# A nanobody against a tick BACK domain-containing protein

The surface this nanobody covers is largely helical, a stretch of aliphatic and aromatic side chains bordered by charged ones. It belongs to a BACK domain-containing protein from hard ticks (Ixodidae), and the sequence used may represent just one domain.

Target: MHGVLVENVAMLYAAAIKFEAKDLEEFCFRFAMNHLTAVVQTDAFHKLEESAVKSFITKAAVYGAFKY

Starting nanobody: QVQLQESGGGLVQAGGSLRLSCAASGGTSSIFFMGWFRQAPGKEREFVAASLVGDGGPYYADSVRGRFTISRDNAKNTVYLEMNSLKPEDTAVYYCAAATSDDYGSYDLEELFFWGQGTQVTVSS

Modelled complex:
């Protein structure tokens, strides 16, 4: 995978939330989960507003990304 | 530095069809998103449809799914929106949007996109 989406998907995720683009939001989330280590280290992820980060973490918990 | 040129808007009766086009120029190799948004008078701009680089897409707002089709001609850096079964509530200015790598000045999400000037679609009842 060449990887403009890895670099940018976090901001696209936030945009999808803002514009209520549900299918795009779900794609961005699933893509980010499949490339999580890389996505969380991107400039796009670091520039997210707090609300978008909270949304991402909450969805990740529901998705089952975190273990006890 | 991406420039977007929309065309294809107009007046159409309910149940009719229109095809919008948006051609991108300048810096187009870094585009990873092309899509359509719309804004009716007095309302906020809302998402309509999008195409992403690679196999990403198409994606649609619930209100247009099944009626609108987005397609892309990568050779021309052009995205199309075929609008069928149009309803009066589809009346809006339709804006093409594109996003490129590394162009986030602030955390303002509207700065993510380059926007066209818009094309009016009016659906009469």

Structures and binding changes alike are computed, not measured. Residues are numbered sequentially along each chain, without an antibody numbering scheme. Every edit is to the nanobody, and each variant is built on and compared with the baseline, the best design so far.

## 1. M34V, S101A and Y104S

In CDR3, Y104 rests against target M11 and A44, while S101 grazes target V4 and N8. M34, in CDR1, has no lasting contact. The result is a predicted loss. The pose shifts and none of the new residues holds onto the target, perhaps because serine cannot replace the ring's surface.

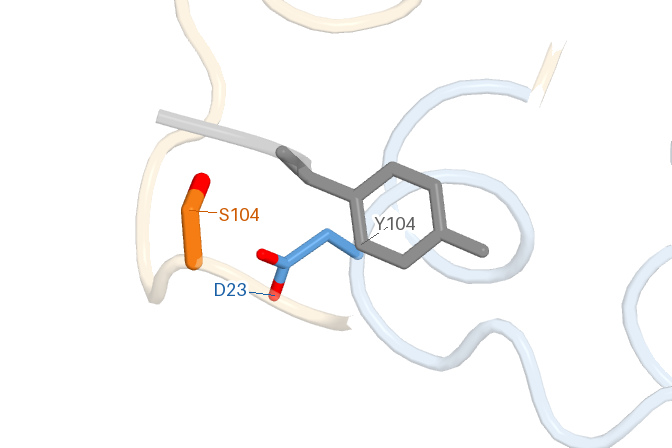
Y104S near target D23, with the old binder overlaid on the new pose; in close-ups, old side chains are gray, new ones orange and target residues blue. These views use one predicted model apiece and draw its polar contacts as dashes; the text goes by what most predictions agree on, which may be fewer bonds.

## 2. S101A and Y104S

The same CDR3 edits, beside target V4, N8, M11 and A44, now come without M34V. The predicted loss is large. A101 meets target V4, but S104 again finds no partner. Comparison with variant 1 suggests that V34 softens the loss, though it makes no direct contact.

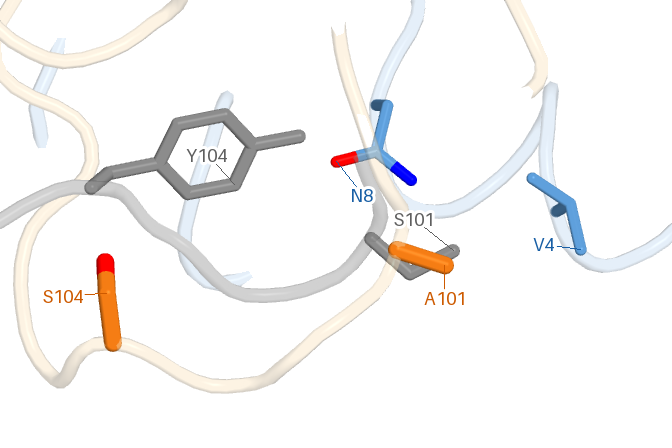
Y104S and S101A with target V4 and N8, the old binder overlaid on the new pose.

## 3. Y59E and T100Q

Y59, in CDR2, covers target D23, L24 and F27, and T100, in CDR3, brushes target N8. A large predicted loss follows, with no reliable placement of the nanobody. Glutamate probably suits this patch poorly, bringing negative charge toward an aspartate and nonpolar side chains, although T100Q may contribute.

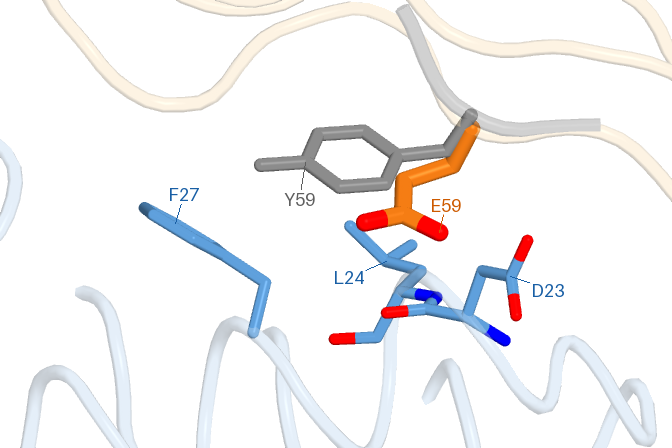
Y59E with target D23, L24 and F27, the variant overlaid on the earlier pose.

## 4. F33Y, L52I and Y59H

F33, in CDR1, lies against target L12. In CDR2, L52 meets target F27 and Y59 spans target D23, L24 and F27. Together the edits bring a large predicted loss. In a shifted pose, Y33 hydrogen-bonds to target D23 and I52 keeps F27, but H59 loses its patch. The smaller, more polar histidine may anchor CDR2 less well.

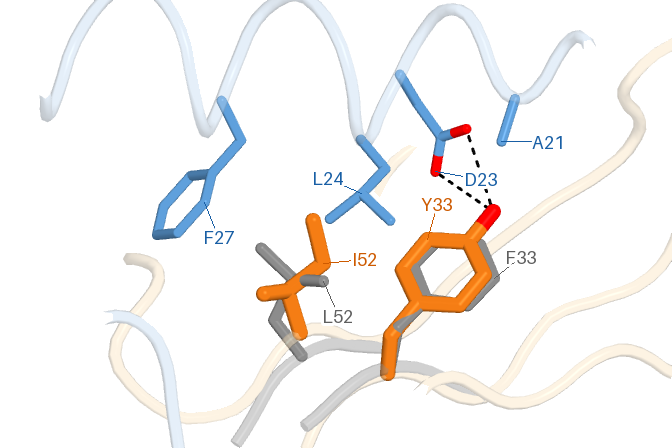
L52I and F33Y with target A21, D23, L24 and F27, the old binder overlaid on the new pose.

## 5. F33L, Y107L and E110D

F33 contacts target L12, while in CDR3 Y107 leans on target K47 and E110 forms a salt bridge with target K18. This variant suffers a large predicted loss, and its pose is uncertain. Reduced nonpolar surface or the shorter reach of aspartate could be responsible.

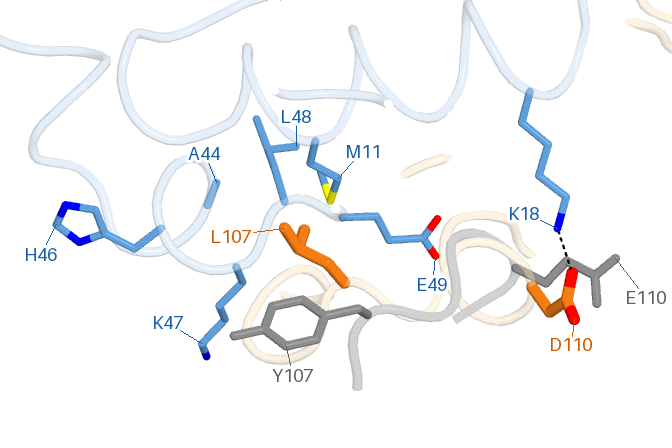
Y107L and E110D amid target residues including M11, K18 and K47.

## 6. L52F and Y104F

L52 sits against target F27, and Y104 against target M11 and A44. The pair gives a large predicted loss. No dependable pose emerges, so contacts offer no explanation, though a ring may be too bulky at position 52.

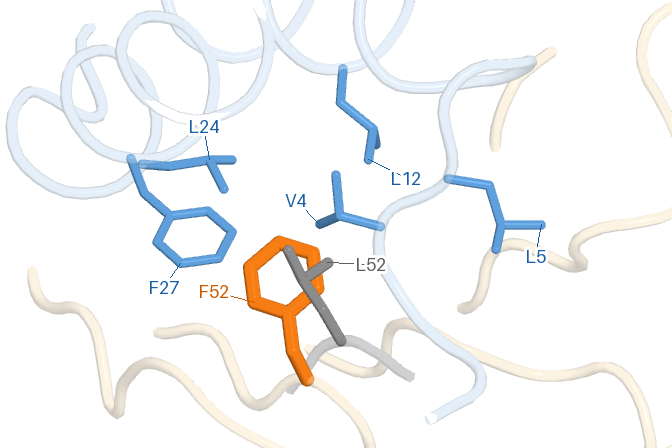
L52F with target V4, L5, L12, L24 and F27.

## 7. Y59F and Y107T

Y59 lies across target D23, L24 and F27, and Y107 against target K47. Here there is a predicted gain, and both edits enter the baseline. F59 keeps the same partners, while T107 only grazes K47. Dropping the hydroxyl may suit the partly nonpolar patch under position 59, but neither edit is tested alone.

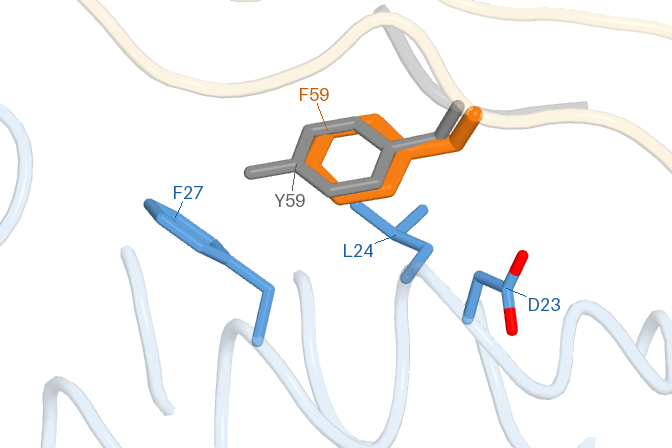
Y59F with target D23, L24 and F27.

## 8. D55Y and L112F

D55, in CDR2, has no regular partner, and L112, in CDR3, touches target L12. A predicted gain makes this variant the baseline. Y55 reaches target F27, and F112 covers target M11 and L12. Elsewhere, framework R45 meets target F19 and the S106 backbone hydrogen-bonds to target K47. The rings plausibly bury more of the target's hydrophobic face.

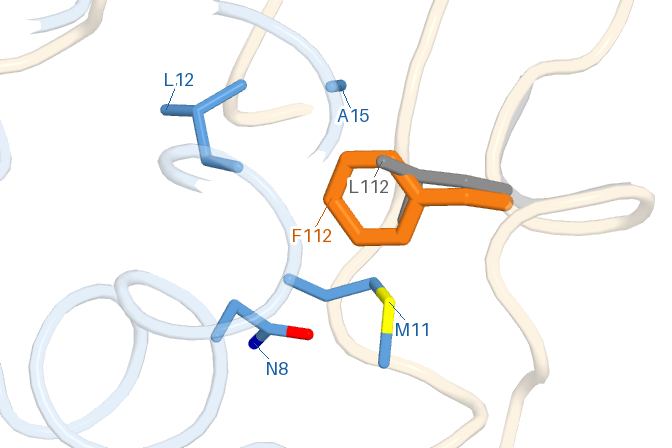
L112F with target N8, M11, L12 and A15.

## 9. F33L, F59N and G105D

F33 rests on target L12 and F59 on target D23, L24 and F27. G105, in CDR3, skims target E7, D43, A44 and K47. The outcome is a large predicted loss, without a trustworthy pose. Removing both rings likely costs nonpolar contact, and D105 could be repelled by the nearby acids.

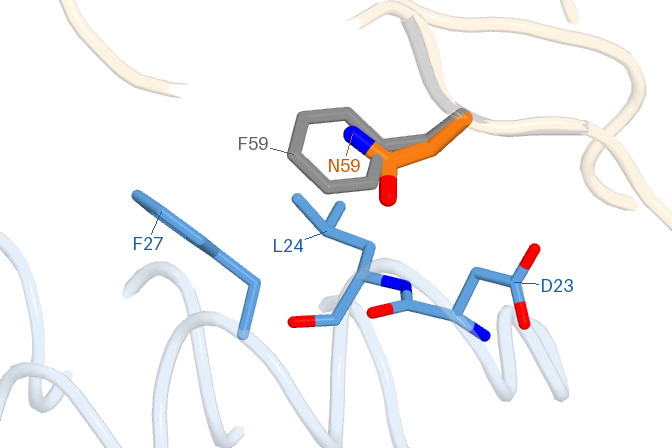
F59N with target D23, L24 and F27, the variant overlaid on the earlier pose.

## 10. Y55F and F112H

Y55 contacts target F27, and F112 target M11 and L12. Although both positions stay aromatic, the predicted loss is large. F55 moves to target L5 and F31, while H112 keeps M11 but loses L12. Histidine may be too polar here, and the missing tyrosine hydroxyl may also matter.

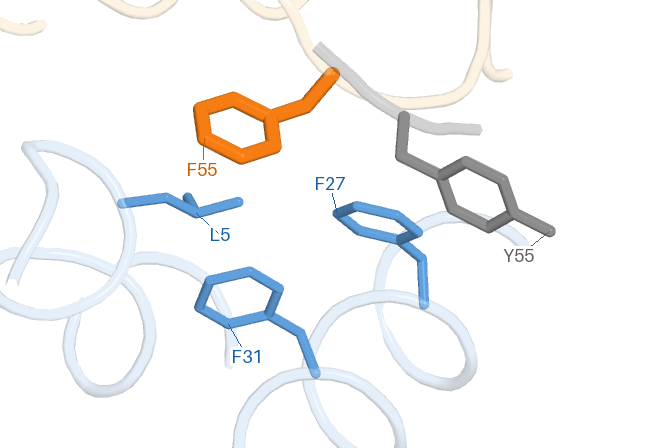
Y55F with target L5, F27 and F31.

## 11. L52V, S106Y and F112S

In the baseline, L52 touches target L12 and F27, the S106 backbone bonds to target K47, and F112 covers target M11 and L12. These edits produce a large predicted loss. Y106 lies against M11 and K47, but V52 reaches only target L5 and S112 only M11. The shorter side chains probably leave the hydrophobic face poorly covered.

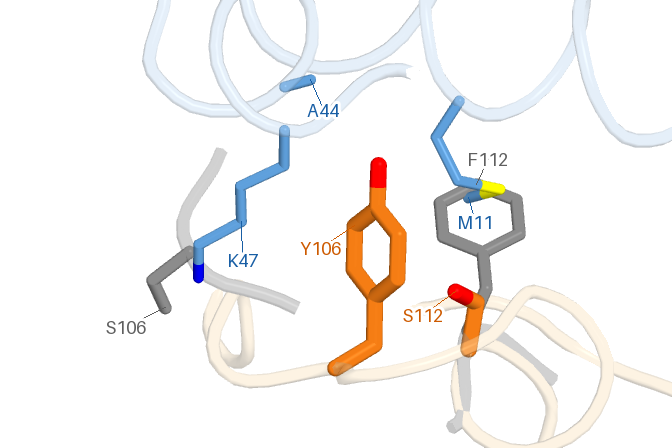
S106Y and F112S with target M11, A44 and K47, the old binder overlaid on the new pose.

## 12. F32N, M34V and Y104D

F32, in CDR1, lies against target V4, L5 and N8. M34 has no lasting contact, and Y104 now touches target E7. The combination yields a predicted gain and becomes the baseline.

N32 meets target G3 and hydrogen-bonds to target N8, while V34 and D104 have no regular partners. Backbone hydrogen bonds appear from S29 to target H2, and from S30 and I31 to target G3. A smaller, polar residue at 32 may let CDR1 pair with the target's N-terminus, though the edits share the credit. The ring at 104 is evidently dispensable in this setting.

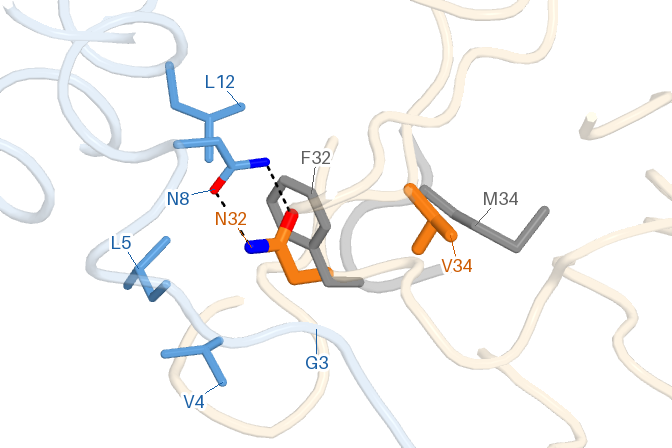
F32N and M34V with target G3, V4, L5, N8 and L12.

## 13. G54S, Y55S and F112I

G54, in CDR2, brushes target H2. Y55 now contacts target H2, V4, L5, F27 and F31 and hydrogen-bonds to the L5 backbone, while F112 covers target N8, M11 and L12. A large predicted loss results, and the nanobody cannot be placed with confidence. Losing two well-connected rings is a likely cause.

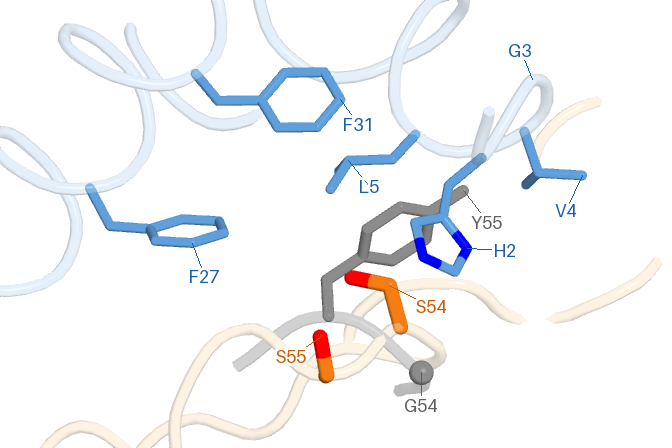
Y55S and G54S with target H2, G3, V4, L5, F27 and F31.

## 14. F33Y and D103E

F33 touches target L12. D103, in CDR3, forms a salt bridge with target K47 while lying close to the like-charged target D43. This pair registers a predicted loss. Y33 keeps L12, but E103 only skims K47, and the CDR1 backbone bonds to target H2 and G3 disappear. The longer acid may fit the salt bridge less well.

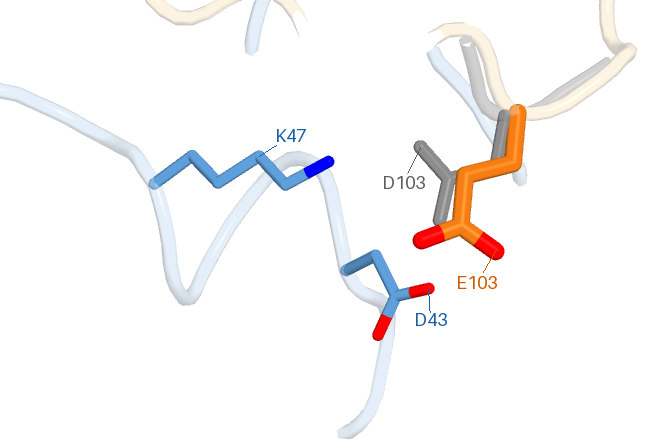
D103E with target D43 and K47.

## 15. L52I, S101V and L109Y

L52 contacts target L5, L24 and F27, and S101 target G3 and V4. L109, in CDR3, nestles among target M11, A14, A15 and K18. The predicted loss is large. I52 keeps its partners and V101 meets target V4 and E7, but Y109 retains only K18, and the CDR1 backbone pairing goes. Tyrosine may be too big for the site that leucine fills.

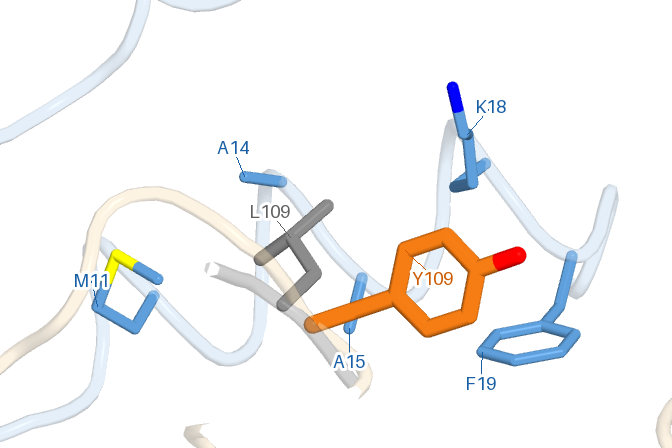
L109Y with target M11, A14, A15, K18 and F19.

## 16. G54S and A99Y

G54 lightly touches target H2, as A99, in CDR3, does target N8 and L12. Enlarging both leads to a large predicted loss. Y99 hydrogen-bonds to N8, but S54 has no partner and CDR1 loses its backbone pairing. The added bulk may push the surfaces out of register.

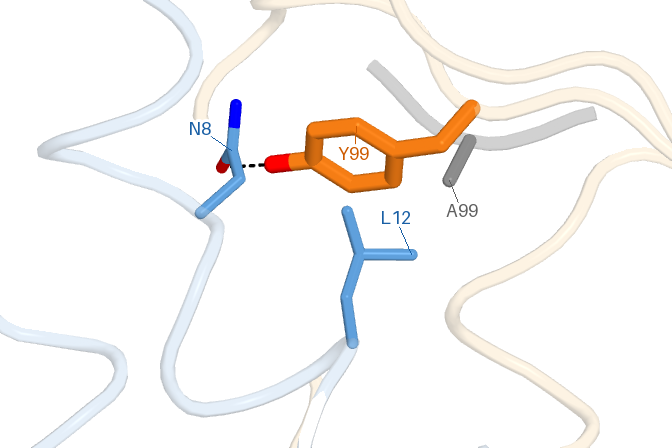
A99Y with target N8 and L12.

## 17. N32A and S106T

N32 touches target G3 and hydrogen-bonds to target N8, while S106 grazes target K47. The variant shows a large predicted loss. T106 behaves much like serine, whereas A32 moves to target V4 and L5, and both the N8 bond and the backbone pairing vanish. This suggests that position 32 benefits from its amide as well as its modest size.

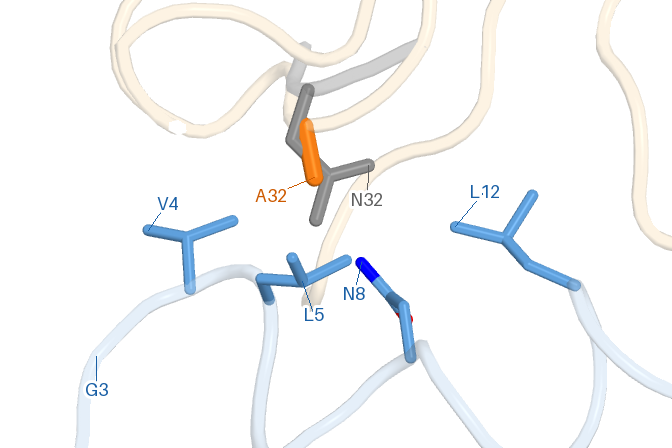
N32A with target G3, V4, L5, N8 and L12.

## 18. F59V and T107W

F59 covers target D23, L24 and F27, and T107 rests against target K47. The edits incur a large predicted loss. In a different pose, V59 meets target G3 and L12, while W107 contacts target M11 and K47 and forms backbone bonds with K47 and E49. These apparently fail to make up for the original arrangement.

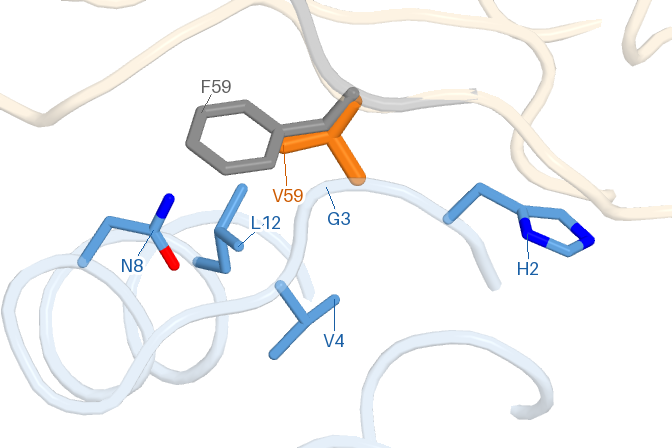
F59V with target H2, G3, V4, N8 and L12, the old binder overlaid on the new pose.

## What the target wants from a binder

The best design is variant 12, a large predicted gain over the start. It carries F32N, M34V, D55Y, Y59F, Y104D, Y107T and L112F, and its interface is modelled with confidence.

Final nanobody: QVQLQESGGGLVQAGGSLRLSCAASGGTSSINFVGWFRQAPGKEREFVAASLVGYGGPFYADSVRGRFTISRDNAKNTVYLEMNSLKPEDTAVYYCAAATSDDDGSTDLEEFFFWGQGTQVTVSS

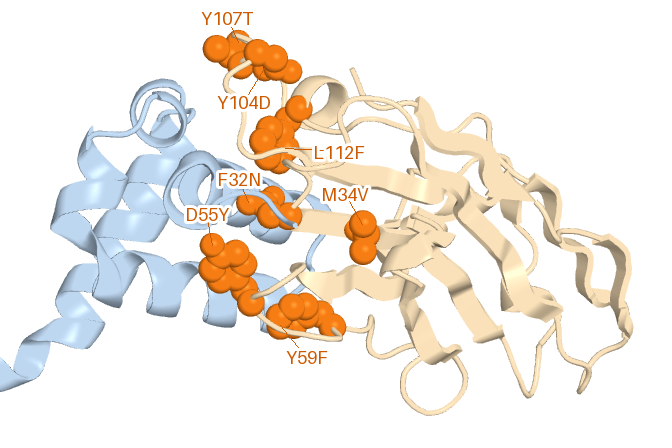
The final complex, with the target pale blue, the binder pale orange and side chains that differ from the start as orange spheres.

Because edits come in groups, most preferences at single positions are inferences. The predictions favor aromatic cover for the target's hydrophobic face: binder Y55 against target L5, F27 and F31, F59 over target L24 and F27, and F33 and F112 at target L12. Leucine appears to fit at binder position 52, beside target F27, and at 109, beside target A14 and A15. Framework F37 and F47 extend the cover to target F19 and A21.

Around this core, the predictions favor precise polar contacts. Binder N32 bonds to target N8, and the backbone of binder residues 29 to 31 pairs with target H2 and G3, a pairing absent from several variants with predicted losses. Binder D103 and R65 form salt bridges with target K47 and D23, respectively.

The changes to avoid, on these predictions, are smaller or more polar replacements for binder F59 and F112, removal of the tyrosine at 55 or the amide at 32, and extra bulk at 54, 99 or 109. A new local contact seems to be worth little if it displaces the rest of the interface.